The starting design is a 74-residue minibinder with three helices and a short terminal strand. Its target is a high frequency lysogenization protein HflD homolog from Echinimonadaceae. The binder's helices rest against target helices, while its tail runs alongside a target strand. Every structure and binding outcome here is computed, not measured.

Target: MSHSDFTDRMIALSGVCQSAWLVSQVARKGTLDDEIFEVALNSILETSPDQAADVFGGIGNVRTGARQLIQHLDPKKSSRDMDVFRYSVSLLALQKRLAKIPGAFDTLAERIDQAKRQVGHFDVTDDSMVSSFAAIYTDVISPIGQRIQVAGAPANLQPKANQDRIRASLLAGVRAAVMWRQLGGNRLQFLLSRKKMLAATEDIIAL

Starting binder: MSREEKLEKELEELFEKFDNASKKEFKKLKKEFLDILDKYGFYGSKKVKKQNILFLKLQREAYNGERKNKDKYI

Co-folded model of the target and the binder:
Amino acid sequence: MSHSDFTDRMIALSGVCQSAWLVSQVARKGTLDDEIFEVALNSILETSPDQAADVFGGIGNVRTGARQLIQHLDPKKSSRDMDVFRYSVSLLALQKRLAKIPGAFDTLAERIDQAKRQVGHFDVTDDSMVSSFAAIYTDVISPIGQRIQVAGAPANLQPKANQDRIRASLLAGVRAAVMWRQLGGNRLQFLLSRKKMLAATEDIIAL
Amino acid sequence: MSREEKLEKELEELFEKFDNASKKEFKKLKKEFLDILDKYGFYGSKKVKKQNILFLKLQREAYNGERKNKDKYI
């Protein structure tokens, strides 16, 4: 496997961590970074990228996720965000569970195509679009029974708008996890390829 | 099969067991995990070992899909 192939895989994994980070921000602070959220929502709609970085509009747009990923990979780090790590692992597991359910990805693709047509009438971060992404998660992913426990202040978690932002971010995380698997990602790499993953993730941050 | 391929195969088989494991089974599977790493000389510092165990715990919790508190799930 070439270094550039491994870097593309780490771009996808950084996207997973970035979506997990968005979830943590809404849950803890009640807000999120609008630019990073737009990257995440657009990534859901990018179904035919020429390159892995194109899903996110460029490699620089996953730096926040990559910074989180380094905290998870480097055993010397003492400030690891355990919620972000837990959400990220849960998104990879959710992708694996969805892959075993006949027709689940076909249903997701169909619902994403509907959202693409809706975007023609709205900005991708418009409340109606965010609600549409959240509904895809609720209708297709939530019923498989493998739900993610989100930790945060009740005042941040109870408003519907924040629940929609969290679910839309989780959908973007599933999209990134699917791409990670397509690029040859598997969970054993966290154990067997840690140093190589860390080096590639550091390269992403430096670009 | 190369030594590296054998390690990967044993870990793949073990992780499928974790996907279906109860909390009671976790302790035995954790010991099997550490035994496999020792068998192939794939150690690490104490911090690496702690991180591997944390990852194994998170994998089991995520892949089992058990719901503990409905009010906190999305």
């Amino acid at each position: 496997m070439s270094h550039s192939d491994f870097t593309d895989r780490m771009i996808a994994l950084s996207g997973v961590c970035q979506s997990a980070w968005l979830v943590s921000q809404v849950a803890r602070k009640g807000t999120l970074d609008d630019e990073i959220f737009e990257v995440a929502l657009n990534s859901i709609l990018e179904t035919s990228p020429d390159q892995a970085a194109d899903v996110f509009g460029g490699i620089g747009n996953v730096r926040t996720g990559a910074r989180q990923l380094i905290q998870h990979l480097d055993p010397k780090k003492s400030s690891r965000d355990m919620d972000v790590f837990r959400y990220s692992v849960s998104l990879l597991a959710l992708q694996k569970r969805l892959a075993k359910i006949p027709g689940a990805f076909d249903t997701l693709a169909e619902r994403i195509d509907q959202a693409k047509r809706q975007v023609g009438h709205f900005d991708v971060t418009d409340d109606s679009m965010v609600s549409s992404f959240a509904a895809i998660y609720t209708d297709v992913i939530s019923p498989i029974g493998q739900r993610i426990q989100v930790a945060g202040a009740p005042a941040n978690l109870q408003p519907k708008a924040n629940q929609d932002r969290i679910r839309a971010s989780l959908l973007a995380g599933v999209r990134a996890a699917v791409m990670w698997r397509q690029l040859g990602g598997n969970r054993l790499q966290f154990l067997l390829s840690r140093k190589k993953m860390l080096a590639a993730t550091e390269d992403i941050i430096a670009l | 099969m190369s030594r590296e391929e054998k390690l990967e195969k044993e870990l793949e088989e073990l992780f499928e067991k974790f996907d279906n494991a109860s909390k009671k089974e976790f302790k035995k599977l954790k010991k099997e995990f550490l035994d496999i790493l020792d068998k192939y000389g794939f150690y690490g510092s104490k911090k690496v070992k702690k991180q591997n165990i944390l990852f194994l715990k998170l994998q089991r919790e995520a892949y089992n899909g058990e719901r503990k508190n409905k009010d906190k799930y999305i």

The binder covers a hydrophobic patch around target Leu188, Leu191 and Leu192, and its third helix crosses target Phe85 and Val89. Acidic side chains on its first helix meet target Lys96 and Arg187. Each step mutates the parent, meaning the best design so far.

## Step 1: E8F/Q51I

Q: Binder Glu8 grazes target Leu188 and Leu192, while Gln51 hydrogen-bonds to the backbone of target His72 and Leu73. Should I prioritize E8F/Q51I?

A: No, predicted binding falls sharply, and no reliable complex emerges. Isoleucine cannot make glutamine's side-chain hydrogen bonds, though either mutation could be responsible.

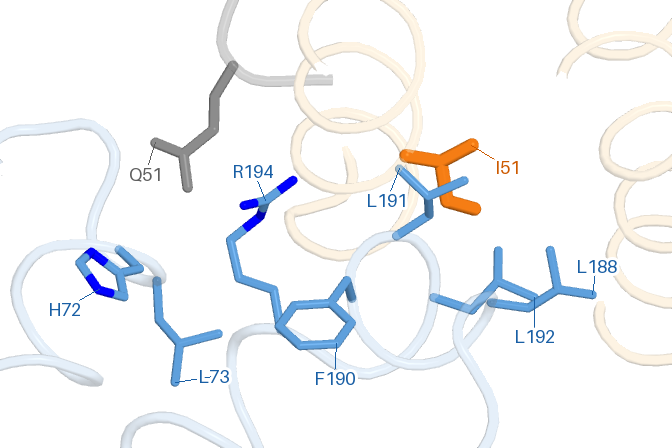
Q51I overlaid on the parent's pose near target His72, Leu73 and Arg194, with the old side chain gray, the new orange and target residues blue. Here and below, any dashes link polar atoms that lie close in one sampled model; a bond that most other predictions lack is treated as absent in the text.

## Step 2: E12G/F55D/I74L

Q: Binder Glu12 touches target Leu188, Phe55 meets target Phe85, Phe190 and Leu191, and Ile74 pairs backbones with target Ile148. E12G/F55D/I74L: keep or toss?

A: Either. Predicted binding is about the same, so the parent stays. Leu74 loses the pairing, but Asp55 gains a hydrogen bond to target His72 and a salt bridge to Arg194, perhaps compensating.

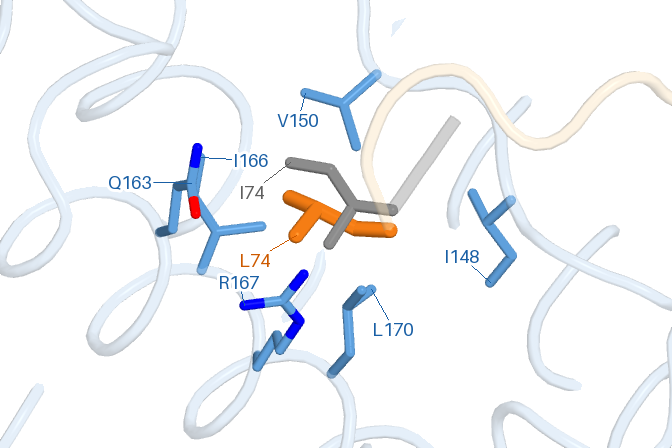
I74L among target Ile148, Val150, Ile166 and Arg167.

## Step 3: E8L/F42M/Y73D

Q: Binder Glu8 and loop residue Phe42 border target Leu192, and Tyr73 lies along target Arg147 to Gln149. What's E8L/F42M/Y73D likely to do to binding?

A: Likely nothing, according to the prediction. Leu8 settles against target Leu188, Met42 makes only glancing contact, and Asp73 has no stable partner. The tyrosine's contacts seem dispensable.

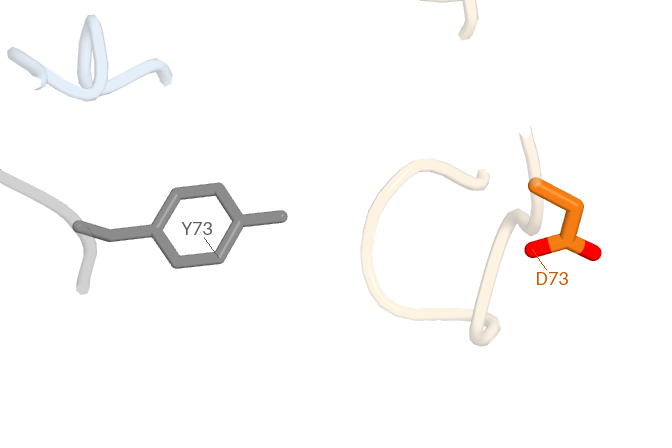
Y73D, with the parent overlaid on the new pose.

## Step 4: L7I/Y63K

Q: Binder Leu7 touches target Leu192, and third-helix Tyr63 rests on target Ala93, Lys96 and Arg187. Is the L7I/Y63K variant expected to bind less well than the parent?

A: Yes, its predicted binding is weaker. Ile7 keeps its contact, but Lys63 only brushes target Gln146. Replacing a ring with a positive charge near basic target residues is a plausible cause.

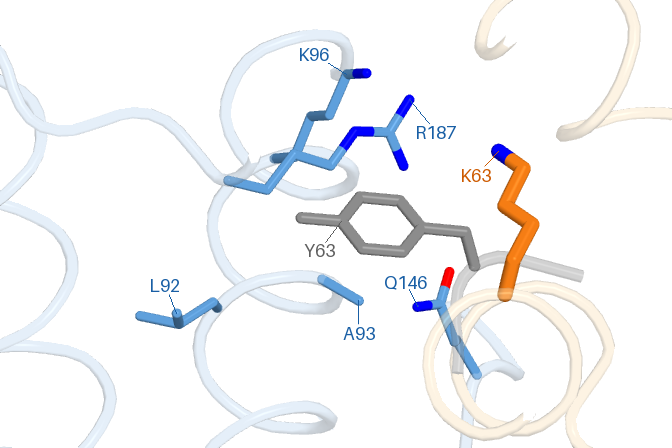
Y63K near target Ala93, Lys96, Gln146 and Arg187.

## Step 5: L11K/D19W/Q59V

Q: Binder Leu11 covers target Leu188 and Leu192, Asp19 forms salt bridges with target Lys96 and Arg187, and Gln59 hydrogen-bonds to that arginine. Could you tell me whether L11K/D19W/Q59V is likely to hurt?

A: Yes, it is predicted to hurt badly, leaving the binder's placement uncertain. Putting charge against leucines and removing the arginine's polar partners could both contribute.

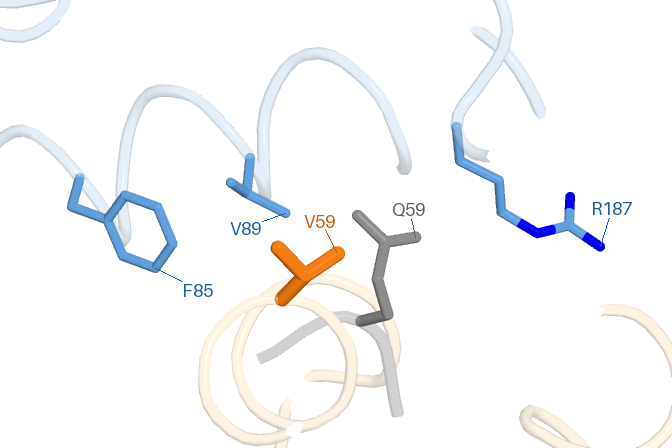
Q59V beside target Phe85, Val89 and Arg187.

## Step 6: L7W/D19I

Q: On the binder's first helix, Leu7 meets target Leu192 and Asp19 pairs with target Lys96 and Arg187. Should I prioritize L7W/D19I?

A: No, predicted binding drops steeply, with no convincing bound arrangement. Isoleucine cannot form the salt bridges, and tryptophan may be too bulky for the leucine's place.

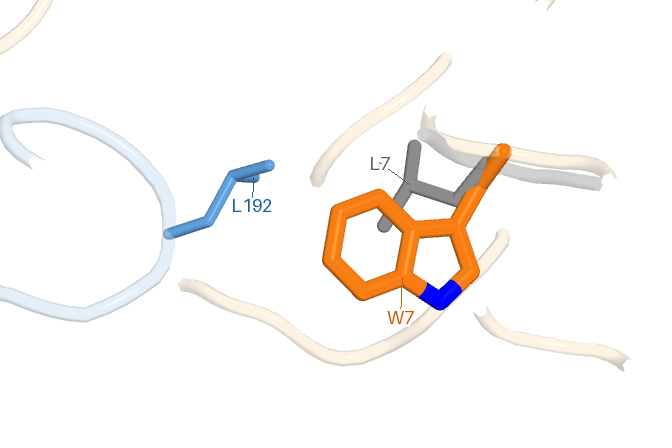
L7W next to target Leu192.

## Step 7: L11M/Y63I

Q: Binder Leu11 spans target Leu188 and Leu192, while Tyr63 reaches target Ala93, Lys96 and Arg187. L11M/Y63I: keep or toss?

A: Toss; modelled binding worsens. Met11 retains only target Leu188, and Ile63 only target Ala93. Both replacements are hydrophobic, so the trouble may be shape and reach.

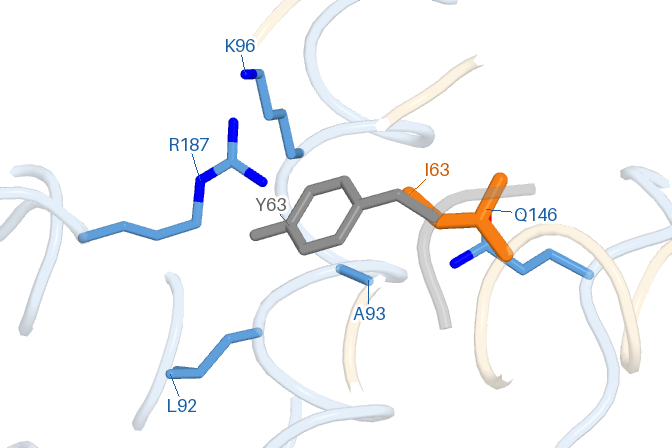
Y63I near target Ala93, Lys96 and Arg187.

## Step 8: K47D/A62N/Y63D

Q: Along the binder's third helix, Lys47, Ala62 and Tyr63 touch target Pro75, Val89 and Ala93, respectively. What's K47D/A62N/Y63D likely to do to binding?

A: Likely diminish it greatly. The prediction offers no trustworthy complex to inspect, but asparagine and aspartate are probably poor partners for this nonpolar stretch of target helix.

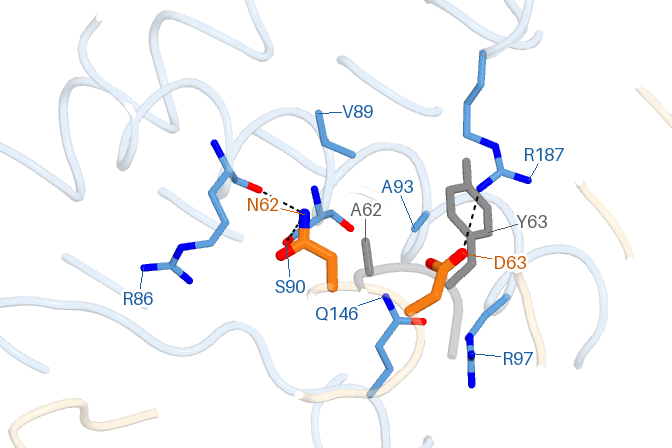
A62N/Y63D near target Val89, Ala93 and Gln146.

## Step 9: L11R/E16A/K72R

Q: Binder Leu11 sits on the target's leucine patch, Glu16 pairs with target Lys96, and Lys72 skims the target strand. Is the L11R/E16A/K72R variant expected to bind less well than the parent?

A: Yes, it is predicted to bind far more weakly, and it finds no dependable position. Charge on the leucine patch and a missing salt bridge seem likelier causes than the conservative K72R.

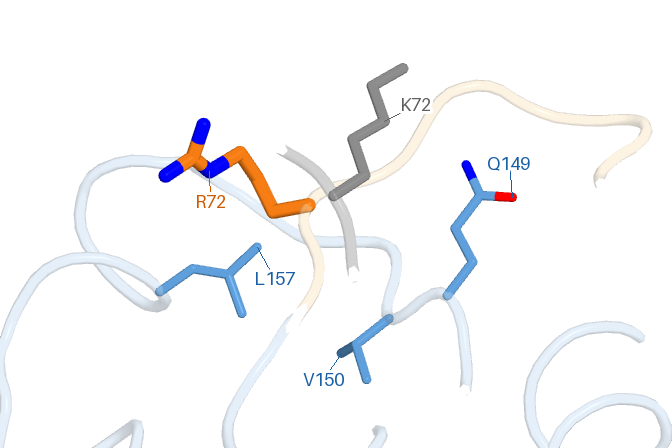
K72R overlaid on the parent's pose near target Gln149, Val150 and Leu157.

## Step 10: F33Y/L58F

Q: Binder Phe33, on the second helix, touches target Leu191, and Leu58 fits against target Phe85, Arg86 and Val89. Could you let me know whether F33Y/L58F is likely to hurt?

A: Yes, it is predicted to hurt. Both positions keep their partners, but binder Phe55 loses target Leu191 and binder Ala62 loses target Val89. The added bulk may nudge the third helix aside.

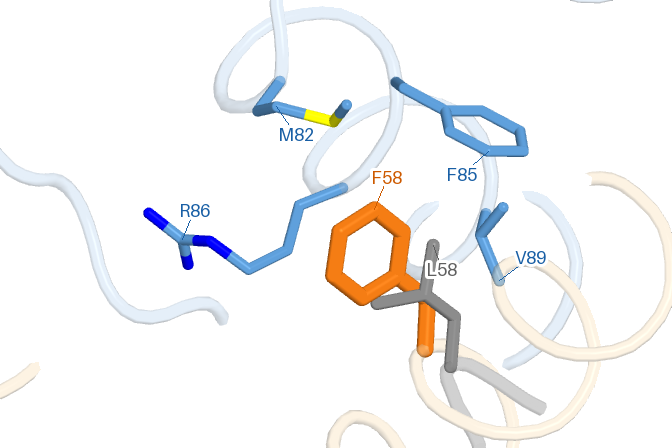
L58F against target Met82, Phe85, Arg86 and Val89.

## Step 11: N52F/D71G/K72I

Q: Binder Asn52 touches target Leu191 and hydrogen-bonds to Arg194. In the binder's tail, Asp71 has no lasting contact and Lys72 skims the target strand. Should I prioritize N52F/D71G/K72I?

A: Yes, predicted binding rises, and this becomes the parent. Phe52 nestles against target Arg187, Phe190 and Leu191. Ile72 pairs backbones with target Val150 and touches Leu157 and Gln163. Isoleucine favors strands, and a flexible Gly71 may help the tail settle, though the contributions cannot be separated.

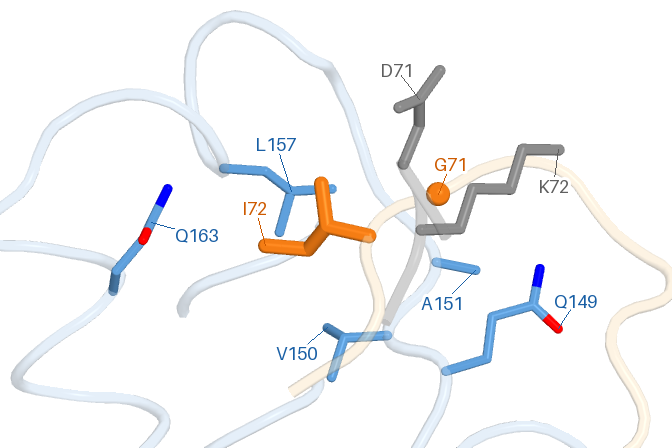
D71G/K72I beside target Val150, Leu157 and Gln163.

## Step 12: E16Y/Q59M

Q: In the new parent, Glu16 forms salt bridges with target Lys96 and Lys100, and Gln59 hydrogen-bonds to target Arg187. E16Y/Q59M: keep or toss?

A: Toss; computed binding is far worse. The binder shifts, leaving Tyr16 only grazing target Arg97 and Arg187, and Met59 brushing target Phe85. The lost polar links may have held it in register.

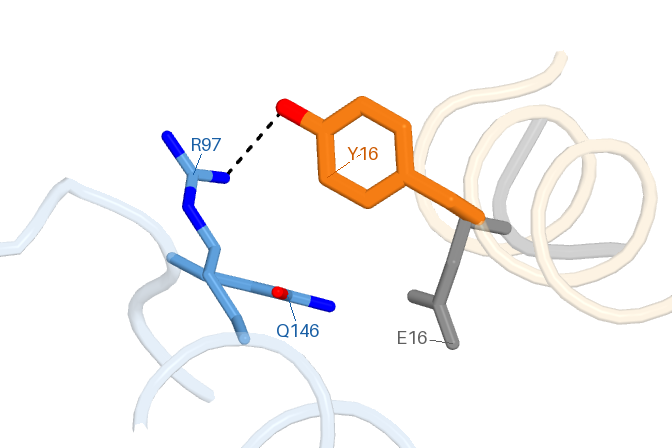
E16Y near target Arg97 and Gln146, with the parent overlaid on the new pose.

## Step 13: F55I/Y63Q

Q: Binder Phe55 sits among target Phe85, Val89, Leu92, Arg187 and Phe190, while Tyr63 now leans on target Arg97. What's F55I/Y63Q likely to do to binding?

A: Likely nothing; modelled binding is comparable. Ile55 keeps target Phe85, Val89 and Phe190, while Gln63 just reaches target Gln146. Tyr63 may matter less with its changed contacts, or glutamine may be a gentler replacement than the earlier ones.

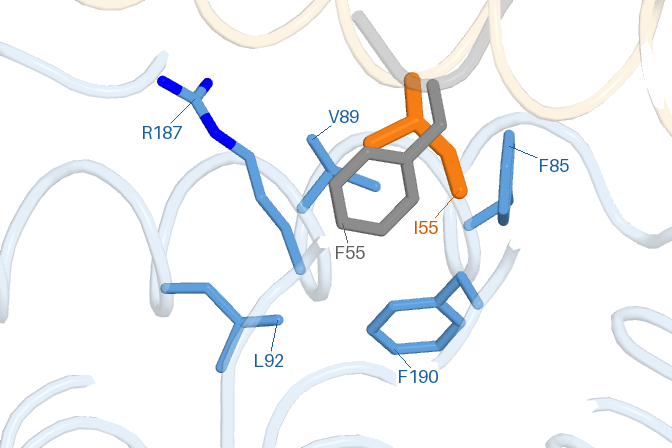
F55I among target Phe85, Val89, Leu92 and Phe190.

## Step 14: A62F/I74F

Q: Binder Ala62 touches target Ser90 and Gln146, and the Ile74 side chain meets target Ile166, Arg167 and Leu170. Is the A62F/I74F variant expected to bind less well than the parent?

A: No, it is predicted to bind much better, and it becomes the parent. Phe62 reaches target Ala93, Leu94 and Gln146 through Ile148. Phe74 keeps the old contacts and adds target Val150, Gln163 and a backbone hydrogen bond to Tyr137. The rings probably fill space the smaller residues left open, though neither is tested alone.

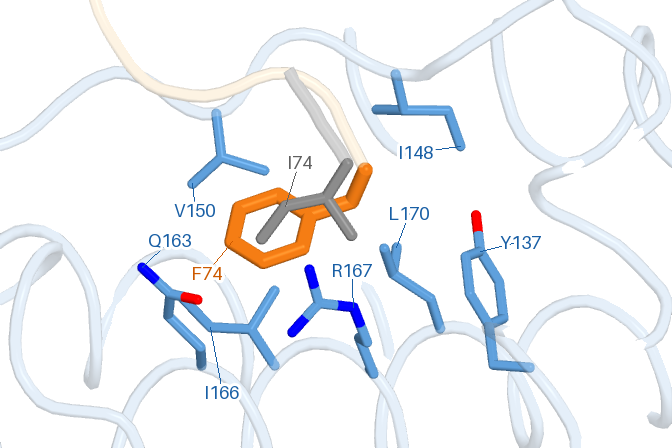
I74F among target Tyr137, Val150, Ile166 and Leu170.

## Step 15: E8D/D19G/F33I

Q: Binder Glu8 and Phe33 rest on the target's leucine patch, and Asp19 still bridges target Lys96 and Arg187. Could you tell me whether E8D/D19G/F33I is likely to hurt?

A: Yes, a large loss is predicted. Gly19 and Ile33 fall out of steady contact. Binder Asp8 and Glu12 pick up target Arg187 and Lys96, respectively, suggesting that the first helix slides into a less favorable position.

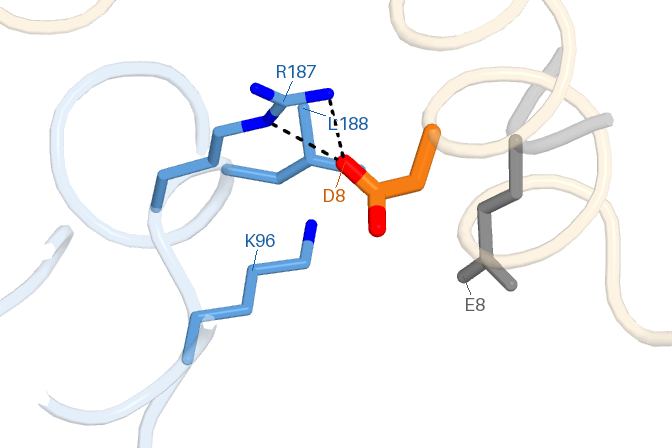
E8D near target Lys96, Arg187 and Leu188, with the parent overlaid on the new pose.

## Step 16: F42Y/V48E/Y73D

Q: Binder Phe42 touches target Leu191 and Leu192, Val48 meets target Pro75 and Arg194, and Tyr73 lies on target Arg147 and Gln149. Should I prioritize F42Y/V48E/Y73D?

A: No particular reason; predicted binding hardly moves, and the parent stays. Tyr42 hydrogen-bonds to the backbone of target Leu191, Glu48 forms a salt bridge with target Arg194, and Asp73 keeps target Arg147. Binder Gln51 loses its bond to Arg194, so gains and losses may cancel.

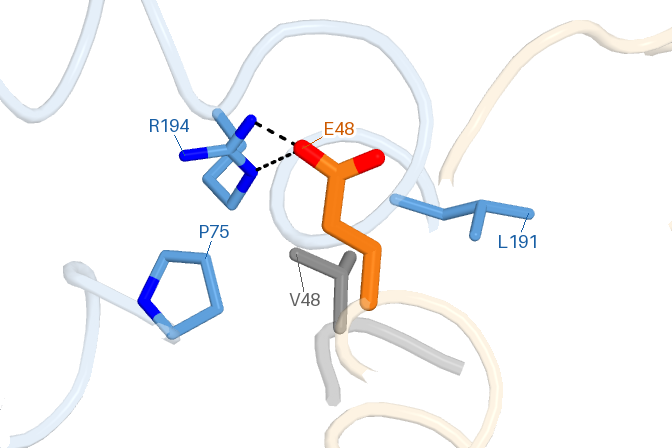
V48E near target Pro75, Leu191 and Arg194.

## What this target wants

The best design comes from step 14 and carries N52F/A62F/D71G/K72I/I74F. It is predicted to bind far better than the start.

Final binder: MSREEKLEKELEELFEKFDNASKKEFKKLKKEFLDILDKYGFYGSKKVKKQFILFLKLQREFYNGERKNKGIYF

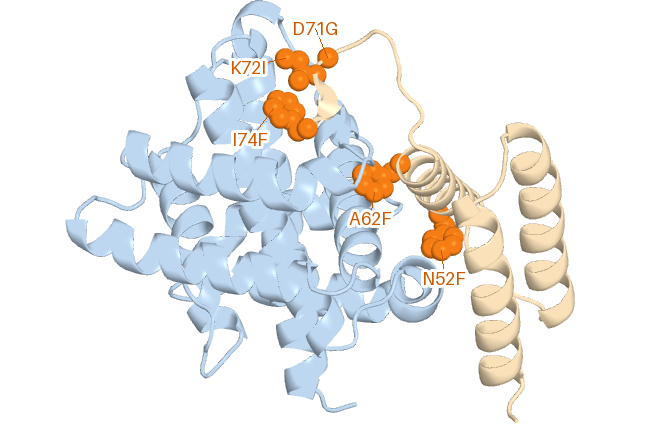
The final complex, with the target pale blue, the binder pale orange and side chains changed from the start as orange spheres.

The predictions favor phenylalanine at binder position 52, against target Phe190 and Leu191, and at 62 and 74, where target helices meet the target strand. They also favor a Gly71 and Ile72 tail that pairs with that strand. These gains come in groups, so individual credit is uncertain.

They support keeping binder Leu11 and Phe33 on the leucine patch, Leu58 beside target Phe85, and Glu16, Asp19 and Gln59 as polar partners for target Lys96 and Arg187. Binder positions 42, 55 and 73 look more forgiving.

The changes to avoid, each seen only alongside other mutations, are positive charge at binder position 11, charge at 63, extra bulk at 58, and removal of those polar partners. Every variant lacking Glu16, Asp19 or Gln59 is predicted to bind far worse.